Researcher: This site on a Rhodospirillales cupredoxin domain-containing protein mixes greasy side chains with lysines and glutamates. How does a nanobody cover the first kind without burying the second unpaired?

The target is: MNGMTKHLTLAVMALILAASSAFADEIGVYNLTMSKEKFLPERIEIPAETKVSIMIDNQGDATEKLNFLVNHERVLPGGKATRLFIGPLEPGEYKFVGIYHPERSFIIIAK

The starting nanobody is: EVQLVESGGGLVQAGGSLRLSCVASGITFPLDFLAWYRQPPGNERDWVATIQGSYTDYADSVKGRFTVSRDNAKNTLYLQMNSLEPEDTATYYCWDNDSRIWGQGTLVTVSS

The predicted pose of the binder on its target:
């Protein structure tokens, strides 16, 4: 009884820590997928003046080169998720464009 | 409405050179973010080169052989292609990122 209770208490504490970590990961993290044809979603709203994390899952096998802001590029290897840190951004719209496939783009709206 | 018209394509032997032009018309704003793409026969369109302000970048397959440039007074984008190879055979398109408009294309054929 006491030994089982102590193990159950430890498991509950571990679950609480895991849940807290999951909530923290969802706060300030934005997820995108990239298929052959497009990014989903194509528009993301983030808070202005705030550094955020964007996770991009390239679901294809081909690499993309993402251009954003002048002179800023990031490689998105095929079949992998890539984390970008963005901001702090002044309020406005910011376009991110696939260099290899320019019809693929998404917009970050900082407000 | 912005329109892009490529020219300068043709038949050339391997090792030769061509200069492509892309003239923009109907513009009401400065062109800034422009690129060249090519579509080999029976294949998908591939990126060739980008110019954005003073920044240029090239596909690995053309680095050192191709040079992208622009003449703002003429609203014209250029692609100088040197040391042409049969694998460079394609229809070449210019792309304006701001208007998201393709040109009509110009055919380059490189014979061995």
């Amino acid at each position: 009884m006491n030994g089982m209770t102590k193990h159950l208490t430890l498991a509950v504490m571990a679950l609480i820590l895991a849940a807290s970590s999951a909530f923290a990961d969802e706060i300030g993290v934005y997820n995108l997928t990239m298929s052959k044809e497009k990014f989903l979603p194509e528009r993301i709203e983030i808070p202005a003046e705030t550094k955020v994390s964007i996770m991009i899952d390239n679901q294809g096998d081909a690499t993309e080169k993402l251009n954003f802001l002048v002179n800023h590029e990031r490689v998105l290897p095929g079949g992998k998720a890539t984390r970008l840190f963005i901001g702090p951004l002044e309020p406005g719209e910011y376009k991110f464009v696939g260099i290899y496939h320019p019809e693929r783009s998404f917009i970050i709206i900082a407000k | 409405e912005v329109q892009l018209v490529e020219s300068g394509g043709g038949l050339v032997q391997a090792g030769g050179s061509l200069r492509l032009s892309c003239v923009a018309s109907g513009i009401t704003f400065p062109l800034d973010f422009l690129a060249w793409y090519r579509q080999p026969p029976g294949n998908e369109r591939d990126w060739v080169a980008t110019i954005q302000g003073s920044y240029t970048d090239y596909a690995d397959s053309v680095k050192g052989r191709f040079t992208v440039s622009r003449d703002n007074a003429k609203n014209t984008l250029y692609l100088q292609m040197n040391s042409l190879e049969p694998e460079d055979t394609a229809t070449y398109y210019c792309w304006d990122n701001d208007s998201r408009i393709w040109g009509q294309g110009t055919l380059v054929t490189v014979s061995s």

Modeller: Structures and outcomes here are all computed, and none is measured. Numbering is sequential along each chain, with no antibody scheme. Initially, the binder's Tyr37, Trp47, Trp95 and Trp102 gather around a target loop containing Ile99, Tyr100, Pro102 and Glu103, while CDR2 meets target Lys65, Val70 and Glu73.

Researcher: What does Trp95Leu do in the binder's CDR3?

Modeller: Predicted affinity falls sharply. Tryptophan rests against target Pro102, whereas leucine yields no reliable complex. Proline rings sit well on aromatic faces, which leucine lacks.

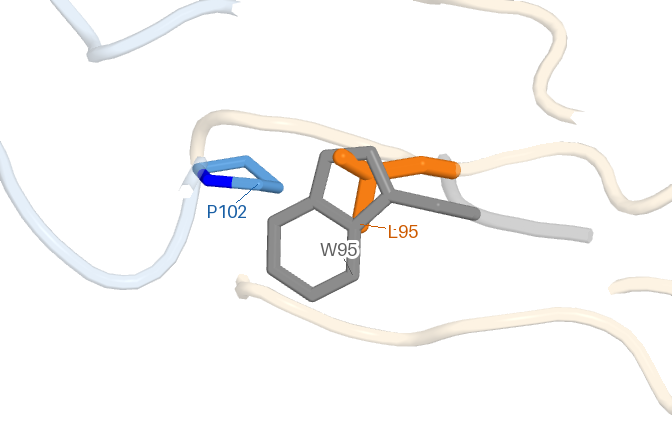
Trp95Leu beside target Pro102, with the old side chain gray, the new one orange and target residues blue. These views use one predicted model apiece and draw its polar contacts as dashes; only those that persist from model to model count as bonds in the text.

Researcher: And Trp95Ile?

Modeller: It is far inferior by the score, with no dependable pose. Greasiness alone seems insufficient against target Pro102; the broad, flat ring probably matters.

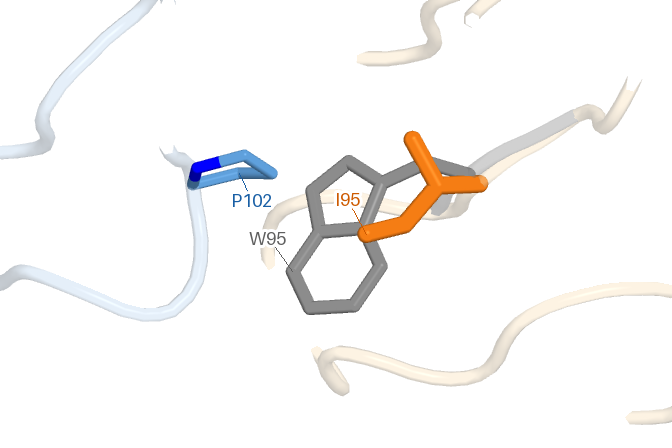
Trp95Ile, overlaid on the earlier pose, near target Pro102.

Researcher: What about Gln52Glu in CDR2 with Asn97Val in CDR3?

Modeller: The pair is predicted to be very damaging. The original residues lie against target Val70 and Val97 respectively, and the variant's placement is uncertain. Charge beside a valine could be costly, but the effects cannot be separated.

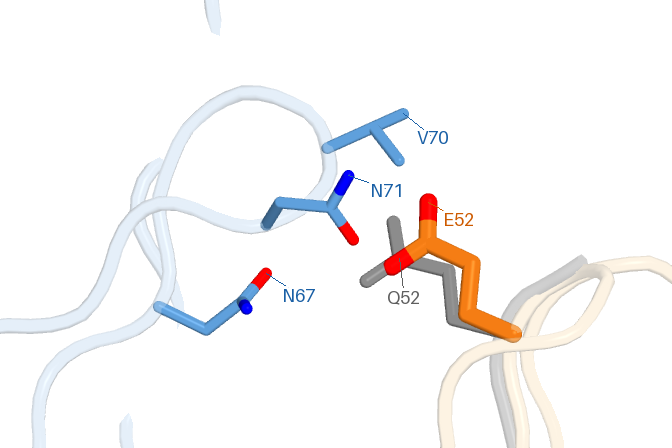
Gln52Glu, overlaid on the earlier pose, near target Asn67, Val70 and Asn71.

Researcher: How do Tyr55Leu and Asp57Trp in CDR2 fare with Trp95Tyr?

Modeller: Predicted affinity drops steeply, and no trustworthy pose emerges. The replacements remove Tyr55's hydrogen bond to target Glu73 and Asp57's salt bridge to target Lys65, and shrink the ring facing target Pro102. Any could contribute.

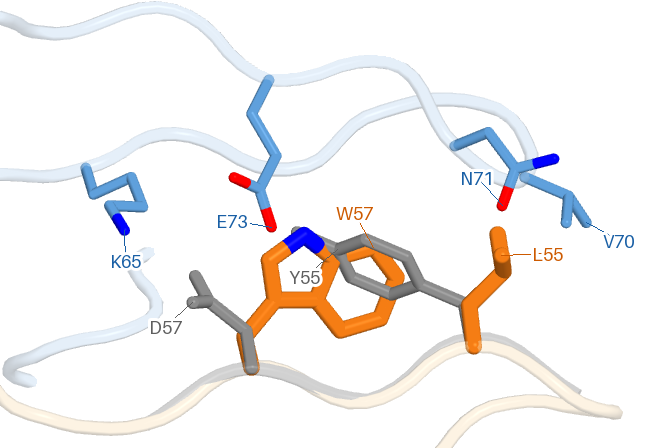
Asp57Trp and Tyr55Leu, overlaid on the earlier pose, near target Lys65, Val70, Asn71 and Glu73.

Researcher: What happens with Phe33His in CDR1?

Modeller: By the score it is much inferior. Phenylalanine only grazes target Asn67 and Ile99, yet histidine leaves the docking unresolved. Those light contacts hardly explain it, though a polar ring may suit this spot poorly.

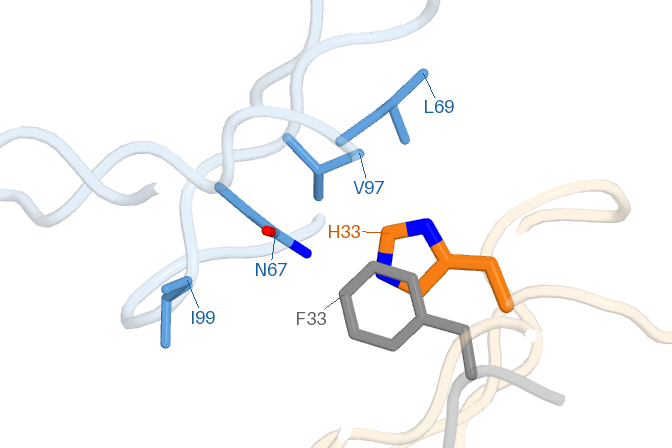
Phe33His near target Asn67, Leu69, Val97 and Ile99.

Researcher: Suppose we combine Phe33Glu, Gln52Asn and, in CDR3, Arg100Gly?

Modeller: That is predicted to be severely damaging, with no credible complex. It puts charge near target Ile99, shortens the side chain against target Val70, and removes an arginine that hydrogen-bonds to the backbone of target Glu103. Relieving that arginine's possible repulsion with target Lys95 does not compensate.

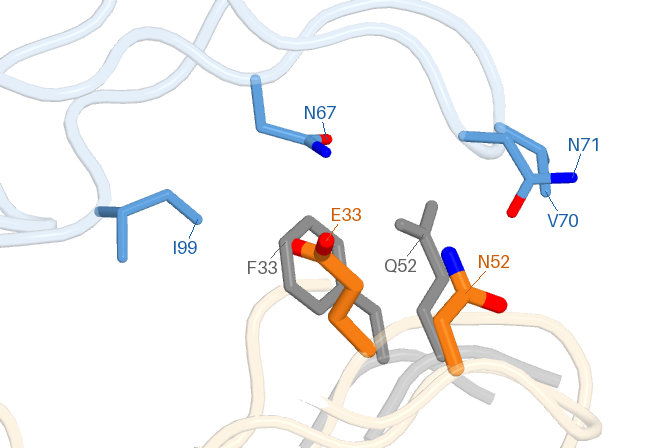
Phe33Glu and Gln52Asn, overlaid on the earlier pose, near target Asn67, Val70, Asn71 and Ile99.

Researcher: What does Asp32Asn do in CDR1?

Modeller: Predicted affinity rises, making this the running best. Neither residue keeps a steady hold on the target, so contacts offer no explanation. Removing a negative charge may act indirectly.

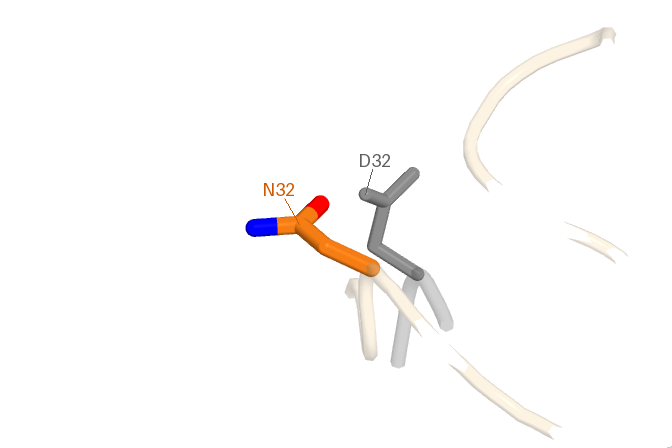
Asp32Asn, with no target residue close enough to draw.

Researcher: What of Phe29Leu and Pro30Ser in CDR1, with Asn97Phe?

Modeller: The combination is superior by the score and becomes the running best. Binder positions 29 and 30 have no lasting target contact before or after. Phe97 retains the backbone hydrogen bond that Asn97 makes to target Lys95 in the preceding design, and adds packing against target Val97, Ile99 and Pro102. Covering that nonpolar patch plausibly helps, although this round does not isolate it.

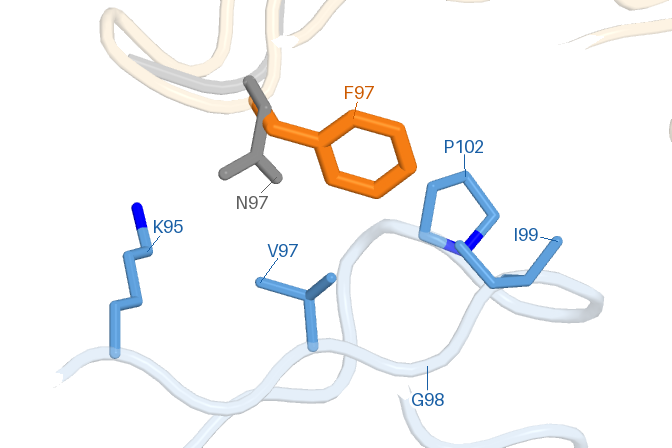
Asn97Phe among target Lys95, Val97, Gly98, Ile99 and Pro102.

Researcher: How does Phe97Tyr compare?

Modeller: It is inferior by the score. Tyrosine keeps the backbone bond and the packing on target Val97 and Pro102, but both it and binder Phe33 lose target Ile99. The hydroxyl may disturb a close nonpolar fit.

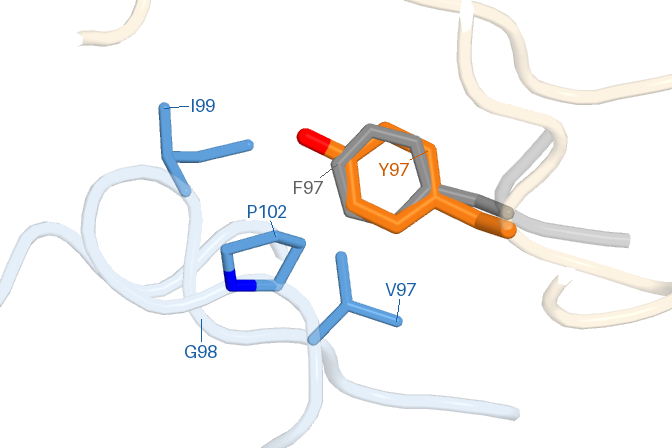
Phe97Tyr near target Val97, Gly98, Ile99 and Pro102.

Researcher: And Trp95Ala, Phe97Trp and Arg100Glu together?

Modeller: Predicted affinity plunges, and the pose becomes unreliable. Alanine strips a ring from target Pro102, while tryptophan may crowd the neighbouring patch. Arg100, which now hydrogen-bonds to target Ser105 as well as Glu103's backbone, gives way to an acid that could repel Glu103.

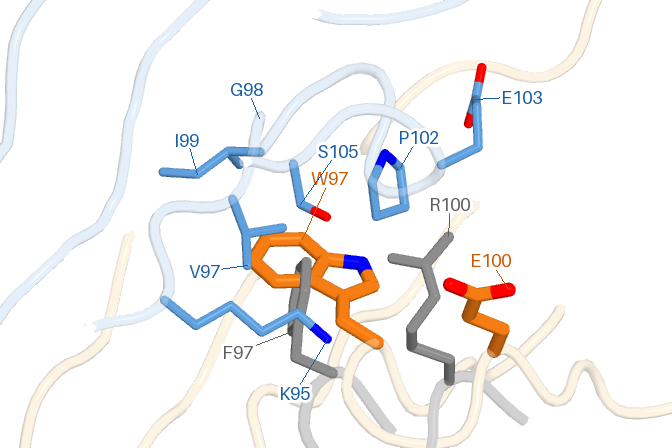
Phe97Trp and Arg100Glu near target Lys95, Val97, Ile99, Pro102, Glu103 and Ser105.

Researcher: What about Asp57Pro with Trp95Leu?

Modeller: The predicted damage is large, with no settled binding arrangement. The salt bridge to target Lys65 goes, as does tryptophan's cover over target Pro102 and Glu103. Leucine alone was already very costly, so this says little about proline.

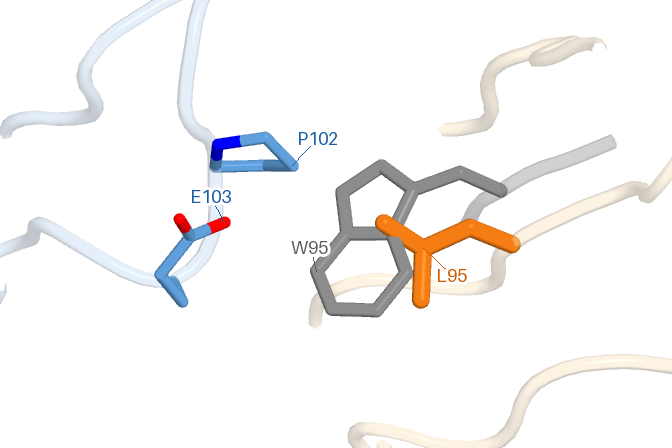
Trp95Leu near target Pro102 and Glu103.

Researcher: How does Tyr55Arg do alongside Phe97Tyr?

Modeller: Predicted affinity falls. Arginine leans on target Asn71, as Tyr55 does in the running best, while Tyr97 again misses target Ile99. Binder Glu44 gains a salt bridge to target Lys36, and binder Asp98 a backbone hydrogen bond to target Lys95, but Tyr97's cost may outweigh them.

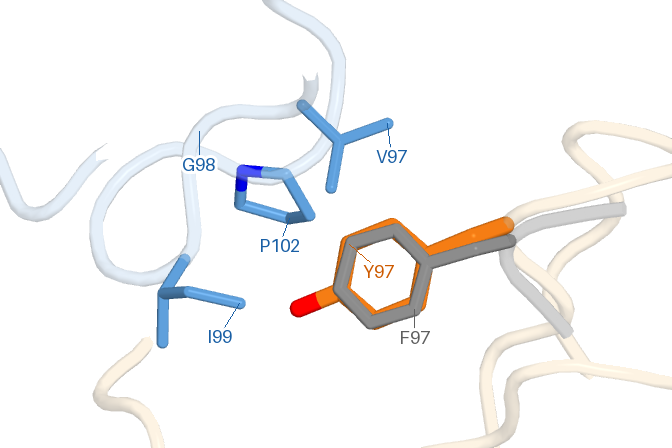
Phe97Tyr beside target Val97, Gly98, Ile99 and Pro102.

Researcher: And Asp57Tyr with Phe97Tyr?

Modeller: This is far inferior by the score, and the binder finds no convincing pose. Phe97Tyr alone costs less, which implicates Tyr57. A bulky ring may fit poorly where aspartate sat between target Lys65 and Glu73.

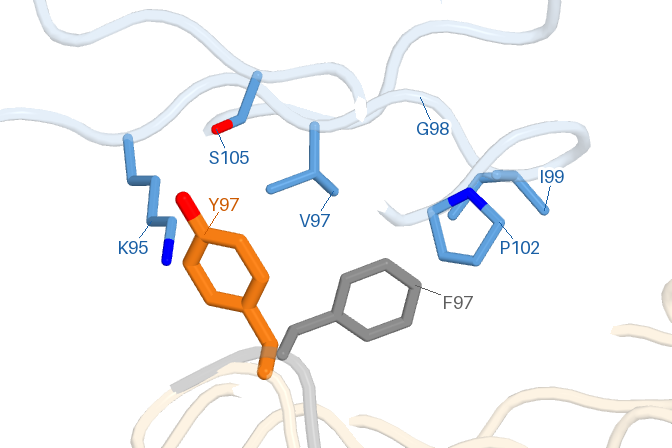
Phe97Tyr, overlaid on the earlier pose, near target Lys95, Val97, Ile99, Pro102 and Ser105.

Researcher: What does Phe97Met give?

Modeller: A large fall in predicted affinity. Methionine touches target Lys95 and Val97 but gives up the backbone bond and target Ile99 and Pro102. Binder Trp95 and Arg100 also stop packing against target Glu103, although binder Gln52 gains a hydrogen bond to target Asn67. A flexible chain apparently cannot brace this region as the ring does.

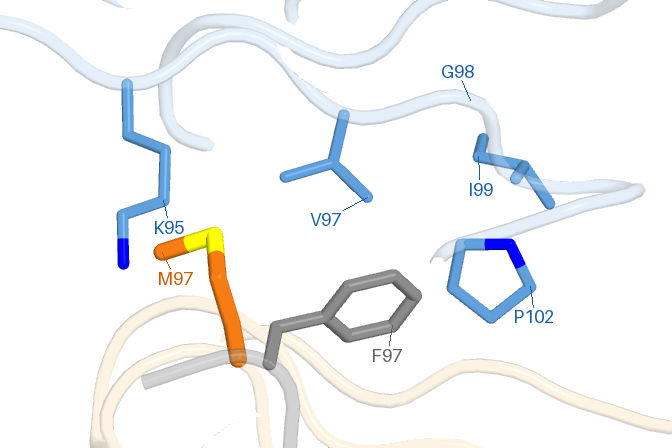
Phe97Met near target Lys95, Val97, Gly98, Ile99 and Pro102.

Researcher: How about Thr28Asp in CDR1, with Tyr55Ile and Phe97Val?

Modeller: Together they are predicted to be strongly damaging. Binder position 28 has no stable contact either way, and Ile55 still meets target Asn71, but binder Gln52 leaves target Val70. Valine contacts target Lys95 and Val97, loses the backbone bond, and seems too short for target Ile99 and Pro102.

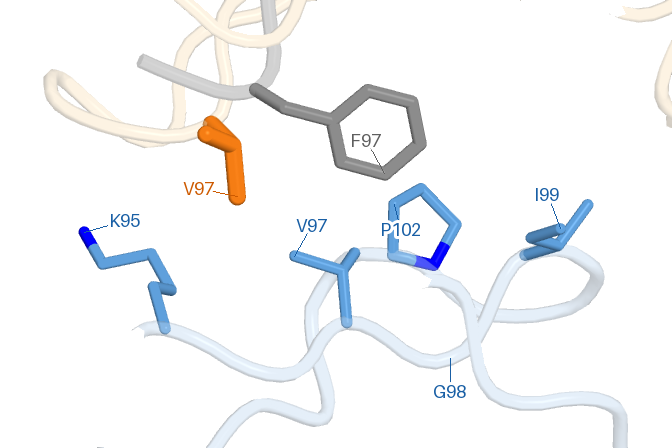
Phe97Val near target Lys95, Val97, Gly98, Ile99 and Pro102.

Researcher: What follows from Phe97Leu, Asp98Trp and Arg100Gln, all in CDR3?

Modeller: The set is greatly inferior by the score. Leucine shows the same losses as valine. Trp98 lies against target Lys95, which aspartate only brushed, and Gln100 keeps target Ser105 but releases Glu103. Binder Trp95 trades target Glu103 for Val97, binder Trp102 loses its bond to Glu103, and binder Phe33 leaves target Ile99. The grip on that loop appears to loosen broadly.

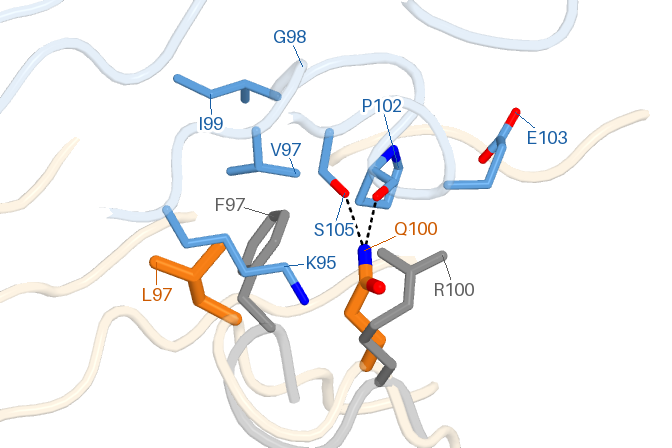
Phe97Leu and Arg100Gln near target Lys95, Val97, Ile99, Pro102, Glu103 and Ser105.

Researcher: And Asp57Ser with Ser99Ala in CDR3?

Modeller: The pair is predicted to be advantageous and becomes the running best. Aspartate paired with target Lys65 but sat near the like charge of target Glu73; serine scarcely reaches either. Binder Tyr55 gains packing on target Val70, while binder position 99 has no steady contact in either form. Easing repulsion may be worth more than the salt bridge, though alanine could contribute.

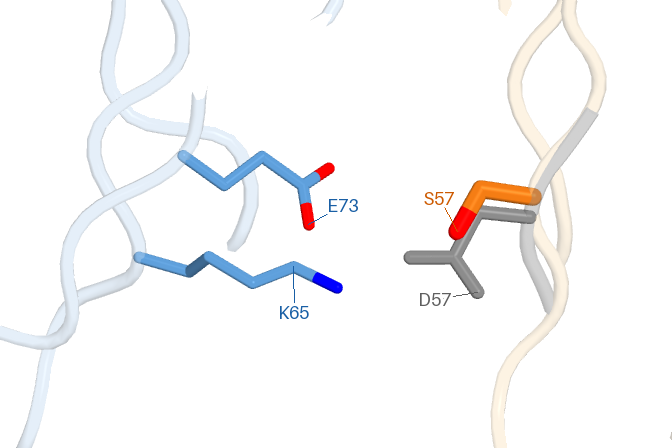
Asp57Ser near target Lys65 and Glu73.

Researcher: What does Gln52Phe do?

Modeller: Predicted affinity falls a long way. Phenylalanine still meets target Val70 but cannot make glutamine's hydrogen bond to the backbone of target Asn71. Binder Tyr55 also loses target Val70, and binder Phe33 loses target Ile99, suggesting that the ring displaces its neighbours.

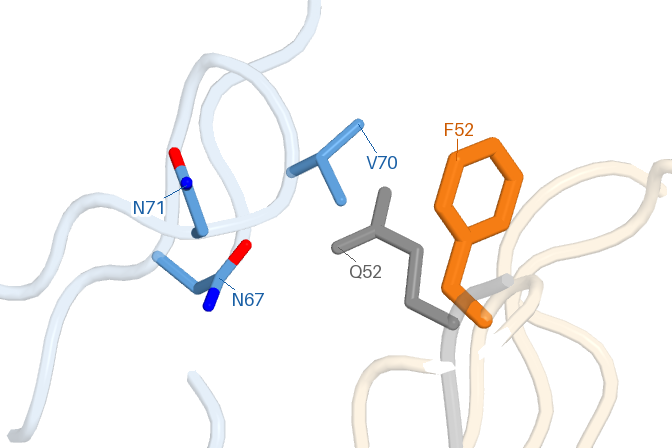
Gln52Phe near target Asn67, Val70 and Asn71.

Researcher: Which design comes out best overall?

Modeller: The one carrying Phe29Leu, Pro30Ser, Asp32Asn, Asp57Ser, Asn97Phe and Ser99Ala. It is far superior to the start by the score, with a confidently predicted interface.

Its sequence is: EVQLVESGGGLVQAGGSLRLSCVASGITLSLNFLAWYRQPPGNERDWVATIQGSYTSYADSVKGRFTVSRDNAKNTLYLQMNSLEPEDTATYYCWDFDARIWGQGTLVTVSS

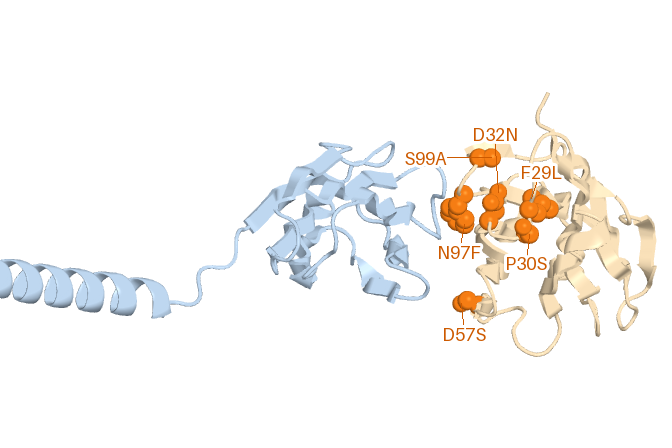
The final complex, with the target pale blue, the binder pale orange and side chains that differ from the start as orange spheres.

Researcher: So what does this target want from a binder?

Modeller: The predictions favor aromatic cover over target Val97, Ile99 and Pro102. On the binder, that means tryptophan at 95 and phenylalanine at 33 and 97, supported by framework Tyr37, Trp47 and Trp102. Around this core they favor polar partners: binder Gln52 for the backbone of target Asn71, and binder Arg100 for target Glu103 and Ser105, although arginine was only replaced in combinations. Binder Tyr55 covers target Val70 and Asn71, and small, neutral Ser57 appears to suit the mixed charges nearby.

On the binder, they argue against aliphatic replacements at 95 or 97, a hydroxyl on the ring at 97, polar residues at 33, and bulky rings at 52 or 57.